A phenylalanine on a loop, with a proline beside it and a methionine just beyond, marks the site on this target, the C-terminal domain of a TetR family transcriptional regulator from Mycobacteroides abscessus. Every structure and effect described here is a prediction, and none draws on a binding measurement.

Target: QTELVLAAQPTLTQIDSMDGVEQWAQAILANHDVPGGPFGSMAAELKNDPAYQPALAAAFGQWQSLLADGLIRMQDRGHLDPHEDPQRLAAAVLATLHGGMLMGRATMDITVLRDSLEMALDSIRRALRD

Starting binder, 72 residues: SLEKVKKYSKLLKRALEIGKDALEELNKRLAESTDEKEKKKIEAQIDNTIGEAPFFVAFFKDRIKEALEEMN

Predicted complex (target, then binder):
């Protein structure tokens, strides 16, 4: 289960720089060129399945943990403010990503996701050390 | 229950078909493309499709496992 998710997101598991974060974000945006992506109809069908939302939340929690690990690596290398909380940053990014995907699908407009993700990435950029 | 196993097995099959169809279309577009920026975008779309499919496959496999355990 975990290995399948990790294999599908190599850009996320390998993050150790801001460039890595940007590459991960671009991969997400590329898949939403068509609103909802190839699985949009399946996601819509499952929205009322009581097992779906907890499983989706767990998947986002896993992505959040992986992003936090990447931010920690950045912090260890001196790229990120040592007083910043990588878990809090990752949580903010994943909450924004989740909301942006939901709204982008609801409005049939990729710009909702793109703008949301850019704002979330700005929170990391503000935590960078010069 | 057997009804749950049948339901989630059908959905698992659909998730695999959706992933297969999306990847076939994207690979076809990649092979036809002559623009490097377009190719890079298509490759990113393939990567993310590969990322979404495993979630749905794992979700349905877990639902089937649970349903089978309920029958015992």
């Amino acid at each position: 289960q975990t290995e399948l998710v990790l294999a599908a997101q190599p850009t996320l598991t390998q993050i150790d720089s801001m460039d890595g974060v940007e590459q991960w974000a671009q991969a997400i945006l590329a898949n939403h060129d068509v609103p909802g992506g190839p699985f949009g109809s399946m996601a819509a069908e499952l929205k009322n399945d009581p097992a779906y939302q907890p499983a989706l939340a767990a998947a986002f929690g896993q992505w959040q943990s992986l992003l936090a690990d990447g931010l920690i690596r950045m912090q260890d290398r001196g790229h990120l403010d040592p007083h910043e909380d990588p878990q809090r940053l990752a949580a903010a990014v994943l909450a924004t990503l989740h909301g942006g995907m939901l709204m982008g699908r609801a409005t049939m407009d990729i710009t909702v996701l793109r703008d949301s993700l850019e704002m979330a990435l700005d929170s990391i950029r503000r935590a960078l050390r010069d | 229950s057997l009804e749950k196993v049948k339901k989630y097995s059908k959905l698992l099959k659909r998730a695999l078909e959706i992933g297969k169809d999306a990847l076939e279309e994207l690979n076809k577009r990649l092979a036809e493309s002559t623009d490097e920026k377009e190719k890079k975008k298509i490759e990113a779309q393939i990567d993310n499709t590969i990322g979404e499919a495993p979630f749905f496959v794992a979700f349905f496999k877990d639902r089937i496992k649970e349903a089978l355990e309920e029958m015992n």

The binder's first helix lays I18 against target P38, F39 and M42, while its Y8 hydrogen-bonds to target D49. Its second helix presents F55, F56, F59 and F60 to a largely hydrophobic surface running from target F39 to A59. Mutations always refer to the binder, and each mutant is made from and compared with the incumbent, the best design so far.

## Mutant 1

With A53L and F60L, predicted binding is improved, and both are carried forward. Binder L53 rests on target F39, as the alanine did. Binder L60 gives up the phenylalanine's packing on target M42 and only grazes L46, while binder L11 settles onto M42. Leucine may cover F39 more fully, but the two effects cannot be separated.

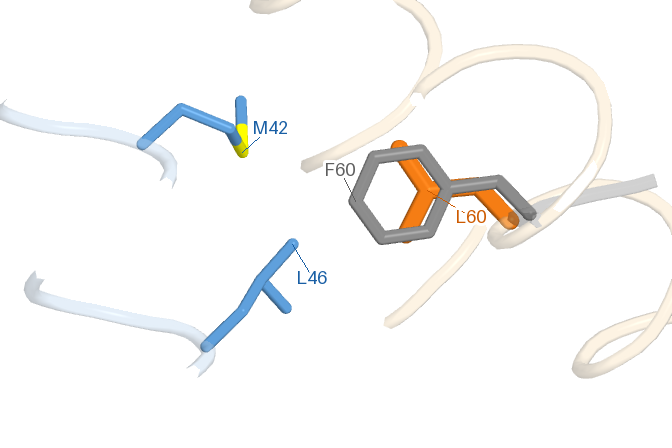
F60L beside target M42 and L46, with the old side chain gray, the new one orange and target residues blue. Throughout, dashed lines are the polar contacts of just the one model drawn; the text goes by what most predictions agree on, which may be fewer bonds.

## Mutant 2

A15F, E52Q, P54F and R63F together are predicted to bind far worse. The original residues lie by target M42, F39, L4 and A51, respectively, and the mutant has no reliable docked position. Three new rings may crowd the interface, though no single culprit emerges.

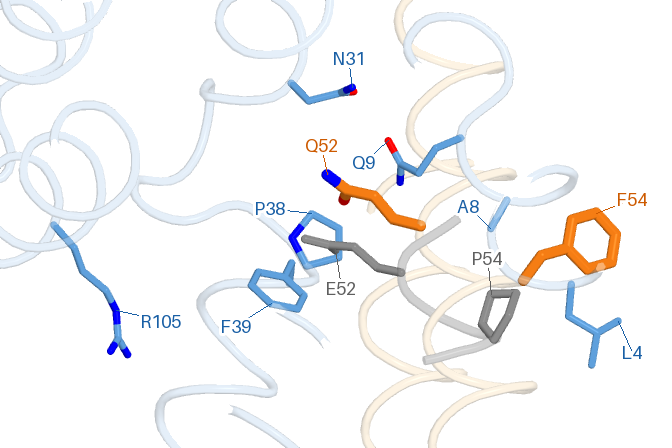
E52Q and P54F, with target residues including L4 and F39.

## Mutant 3

A22R is predicted to bind more tightly and joins the incumbent. The arginine, on the first helix, keeps alanine's contact with target P38 and reaches far enough to hydrogen-bond to target N31. Binder N48 also bonds to N31, so a small polar network plausibly explains the gain, despite binder P54 leaving target L4.

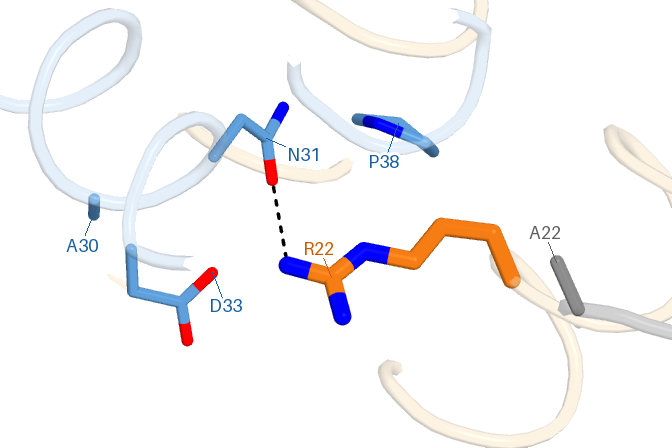
A22R near target N31 and P38.

## Mutant 4

I18L leaves predicted binding unchanged and is not kept. Leucine adds target M42 to the existing F39 contact, but binder Q45 and N48 each lose a hydrogen bond to target N31. Either aliphatic shape seems to suit this hydrophobic spot.

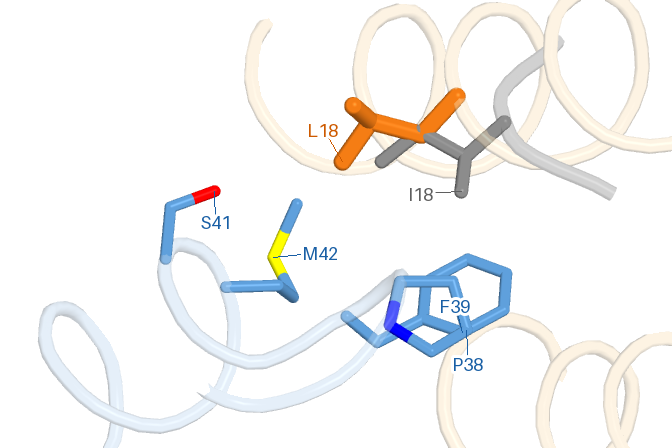
I18L against target P38, F39 and M42.

## Mutant 5

Combining R22A, A44S, L53S and P54K makes no real difference to predicted binding, so the incumbent stays. Target N31 loses its bonds to binder R22 and N48, while binder S44 trades packing on target A27 for a hydrogen bond to Q23. Binder S53 still touches target F39, and K54 only brushes the target. The new bond might offset the loss of the arginine.

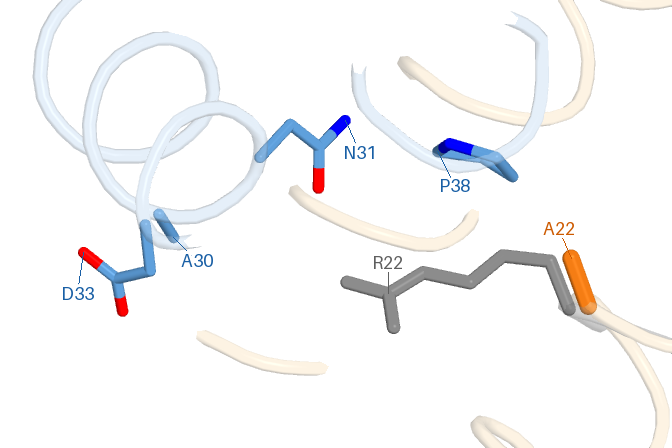
R22A near target N31 and P38.

## Mutant 6

After R14E, predicted binding is about the same, and the arginine stays. Glutamate on the first helix drops the backbone hydrogen bond to target S41 and the contact with E45, but still lies on M42. This charge reversal suggests that the positive charge here is dispensable.

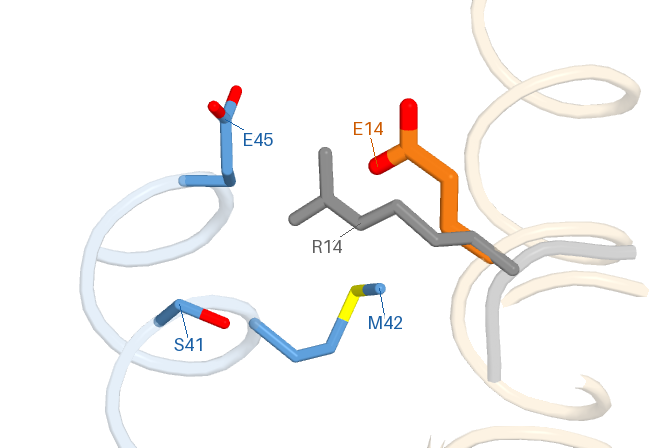
R14E beside target S41, M42 and E45.

## Mutant 7

N48D with E52Y greatly reduces predicted binding. Binder D48 still rests on target A27 and N31 but loses the hydrogen bond, perhaps because aspartate has no side-chain donor. The tyrosine abandons target F39 and merely skims N31 and M101, and the whole binder shifts. Either mutation could be responsible.

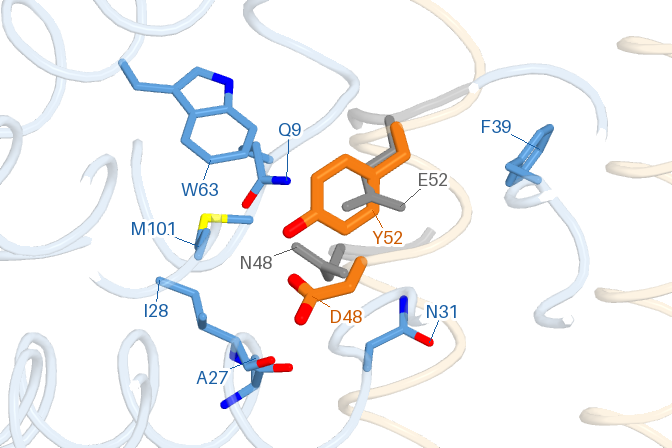
N48D and E52Y, with target residues including A27, N31, F39 and M101.

## Mutant 8

The mutant carrying Y8W, L11V, Q45H and F59Y is predicted to bind far more weakly, and no dependable complex emerges. In the incumbent, binder Y8 bonds to target D49, L11 grazes M42, Q45 bonds to N31, and F59 sits among L46, A51, Y52 and A55. With so much disturbed, the cause is unresolved.

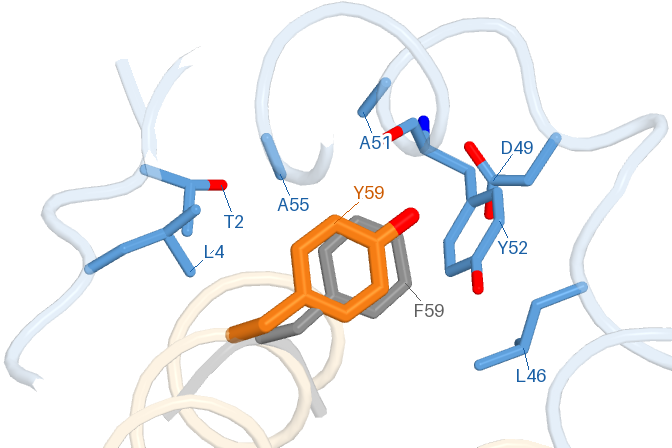
F59Y laid onto the earlier design's pose, near target L46, D49, A51, Y52 and A55.

## Mutant 9

Predicted binding is reduced by Q45F, D47N, T49H and F56Y, all on the second helix. Binder positions 45, 48 and 49 lose their hydrogen bonds to target N31, and position 47 lets go of target T11. The new tyrosine bonds to target Y52, and binder E52 pairs with target R105, but these gains apparently cannot replace the polar network.

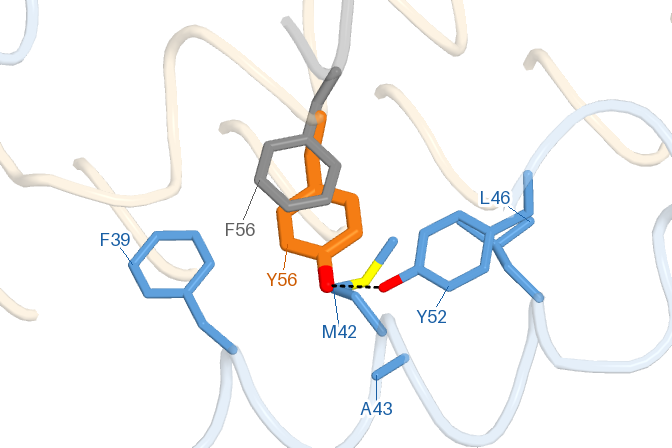
F56Y among target F39, M42, A43, L46 and Y52.

## Mutant 10

E3A, L11K, I50K and P54A yield a design predicted to bind better, which becomes the incumbent. Where leucine made only glancing contact, binder K11 lays its hydrocarbon stem on target M42 and L46 and forms a salt bridge with E45. Binder A54 now sits on target V5, while positions 3 and 50 make no lasting contact before or after. The lysine at 11 is the likeliest contributor, though it is not tested alone.

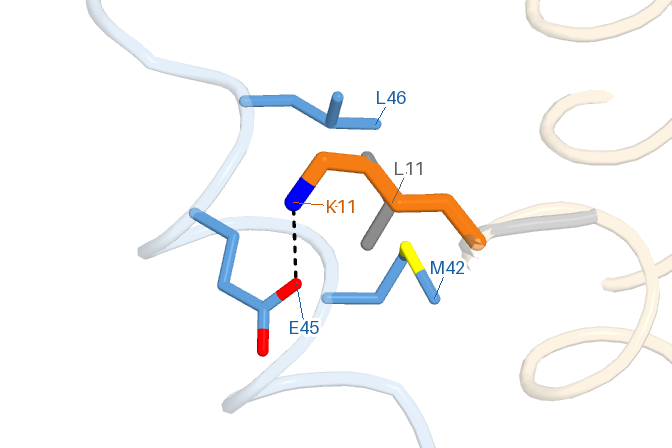
L11K with target M42, E45 and L46.

## Mutant 11

With R22H, K40P, G51Q and E52A, predicted binding holds level, and none is retained. Binder H22 reproduces arginine's contacts with target N31 and P38, P40 keeps the backbone bond to target Q23, and A52 still touches F39. Binder Q51 reaches target Q9 and W63 without evident net benefit.

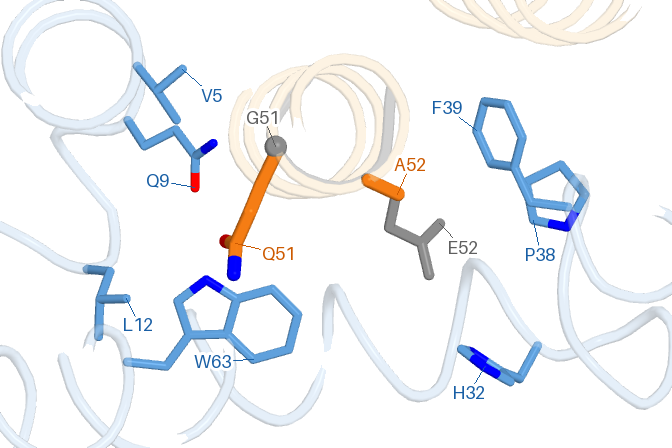
G51Q and E52A, with target residues including Q9, F39 and W63.

## Mutant 12

K11N, A15Y, D47V and E52F sharply reduce predicted binding and leave the binder's placement uncertain. They remove the groups that pair with target E45 and T11 and put rings at two positions beside target F39. As in mutants 2 and 7, crowding is a possible but unisolated cause.

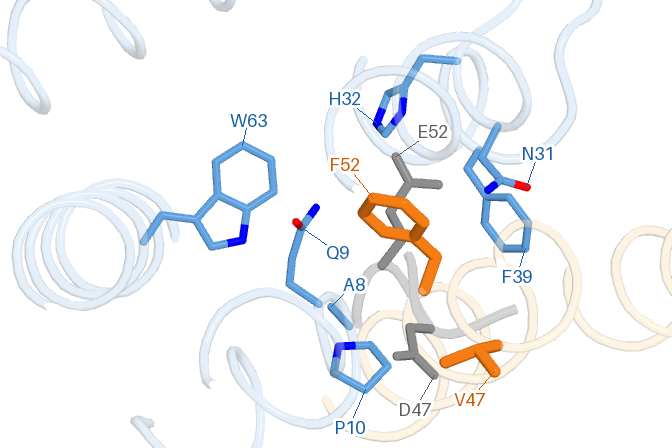
E52F and D47V, with target residues including Q9, P10 and F39.

## Mutant 13

Y8E alone is predicted to bind much more weakly. Tyrosine's hydrogen bond to target D49 disappears, and the glutamate finds no stable partner, probably repelled by the aspartate. Binder K11 also loses its salt bridge to target E45. A new bridge from binder R63 to D49 does not make up the deficit.

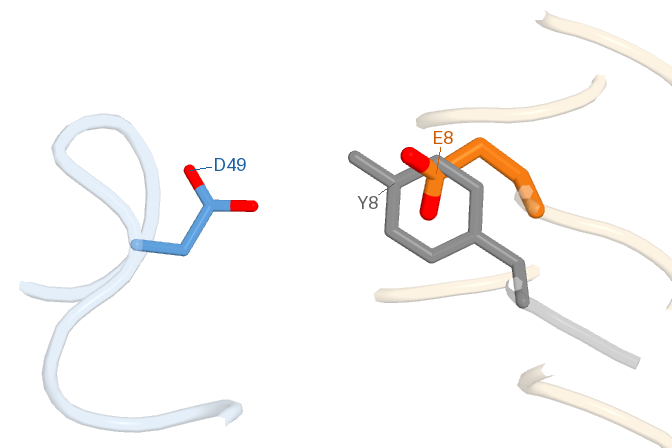
Y8E near target D49.

## Mutant 14

The pair A44V and R63I is predicted to bind far worse. Binder V44 touches target A27 instead of T11 and Q23, while I63 keeps arginine's contact with target A51 and adds Y52. These modest rearrangements do not explain so large a loss.

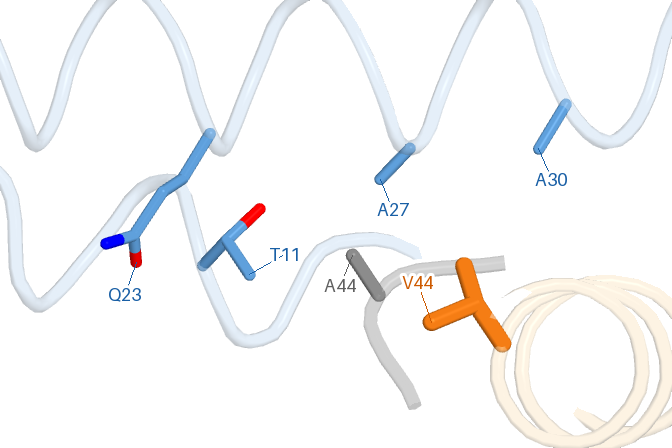
A44V near target T11, Q23 and A27.

## Mutant 15

For D47Q and F56H, predicted binding is essentially unchanged, and the incumbent stands. Binder Q47 loses aspartate's bonds to target T11, retaining only contact with P10. Binder H56 leaves target A43 and L46 but stays on F39 and M42 and hydrogen-bonds to Y52. A flat, more polar ring seems tolerable here.

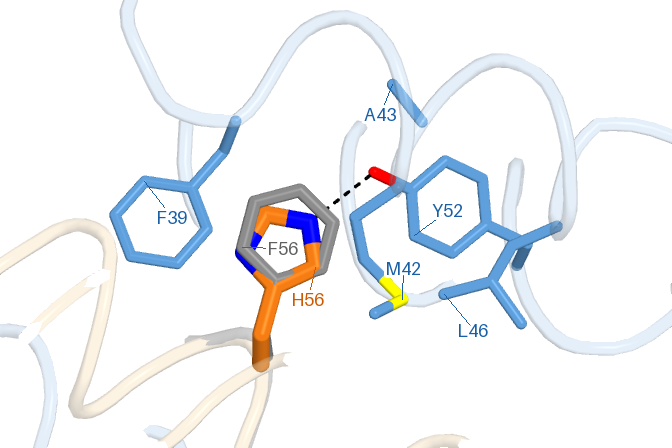
F56H among target F39, M42, A43, L46 and Y52.

## Mutant 16

Y8S with R63M brings a steep fall in predicted binding, with no convincing docked arrangement. Serine keeps a hydroxyl but is probably too short to reach target D49. That fits mutant 13, although replacing the arginine over target A51 may also contribute.

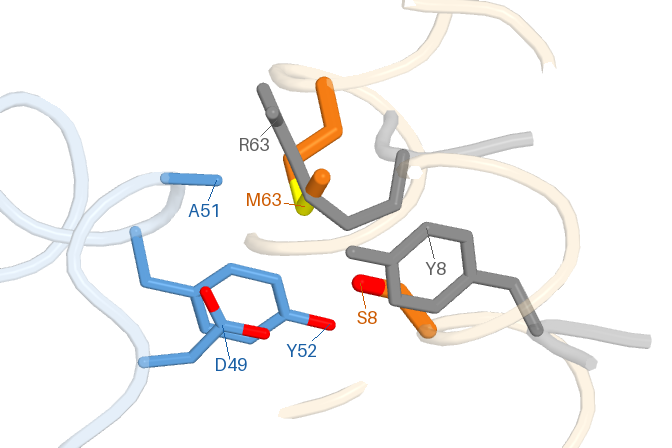
Y8S and R63M near target D49, A51 and Y52.

## Mutant 17

F59Y by itself is predicted to bind about as well as the incumbent and is not adopted. The ring keeps its place among target L46, A51, Y52 and A55, and the hydroxyl bonds to D49 and the Y52 backbone. Those bonds may only repay the cost of shedding water. Mutant 8's loss therefore probably involves its other mutations.

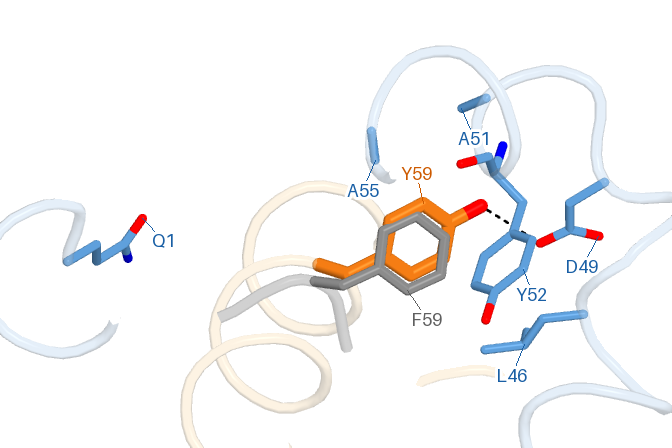
F59Y beside target L46, D49, A51, Y52 and A55.

## Mutant 18

Predicted binding is greatly reduced by D47Y and R63P, and the model cannot place the binder with confidence. Tyrosine may be too bulky where aspartate nestles against target Q9, P10 and T11, and proline could disrupt the second helix near target A51.

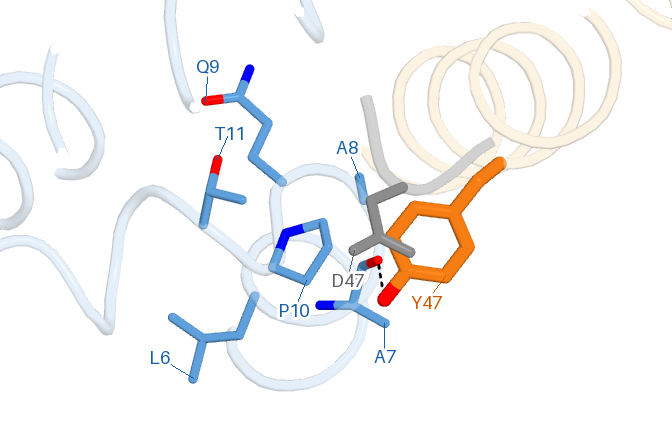
D47Y beside target residues L6 through T11.

## What the target favors

The best design is mutant 10, which carries E3A, L11K, A22R, I50K, L53S-free leucine at 53 from A53L, P54A and F60L. It has a confidently modelled interface and is predicted to bind far better than the start.

Final binder: SLAKVKKYSKKLKRALEIGKDRLEELNKRLAESTDEKEKKKIEAQIDNTKGELAFFVAFLKDRIKEALEEMN

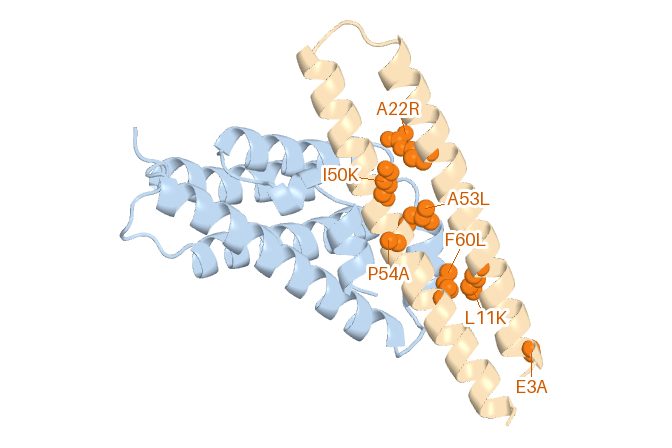
The final complex, with the target pale blue, the binder pale orange and side chains that differ from the start as orange spheres.

The predictions favor a hydrophobic center: aliphatic residues at binder 18 and 53 against target F39, and rings at binder 55, 56 and 59 across the surface from F39 to A59. Leucine suffices at binder 60, and extra hydrogen bonds from 56 or 59 bring no evident gain.

Around that center, they favor tyrosine at binder 8 for target D49, lysine at 11 for target E45, and a hydrogen-bonding residue such as arginine at 22, joining binder Q45, N48 and T49 around target N31.

Above all, they argue against an acid at binder 8. Large rings at binder 15 or 52, stripping the bonds to target N31, and replacing binder R63 also accompany weaker predicted binding, but only in combined mutants, so those cautions are less certain.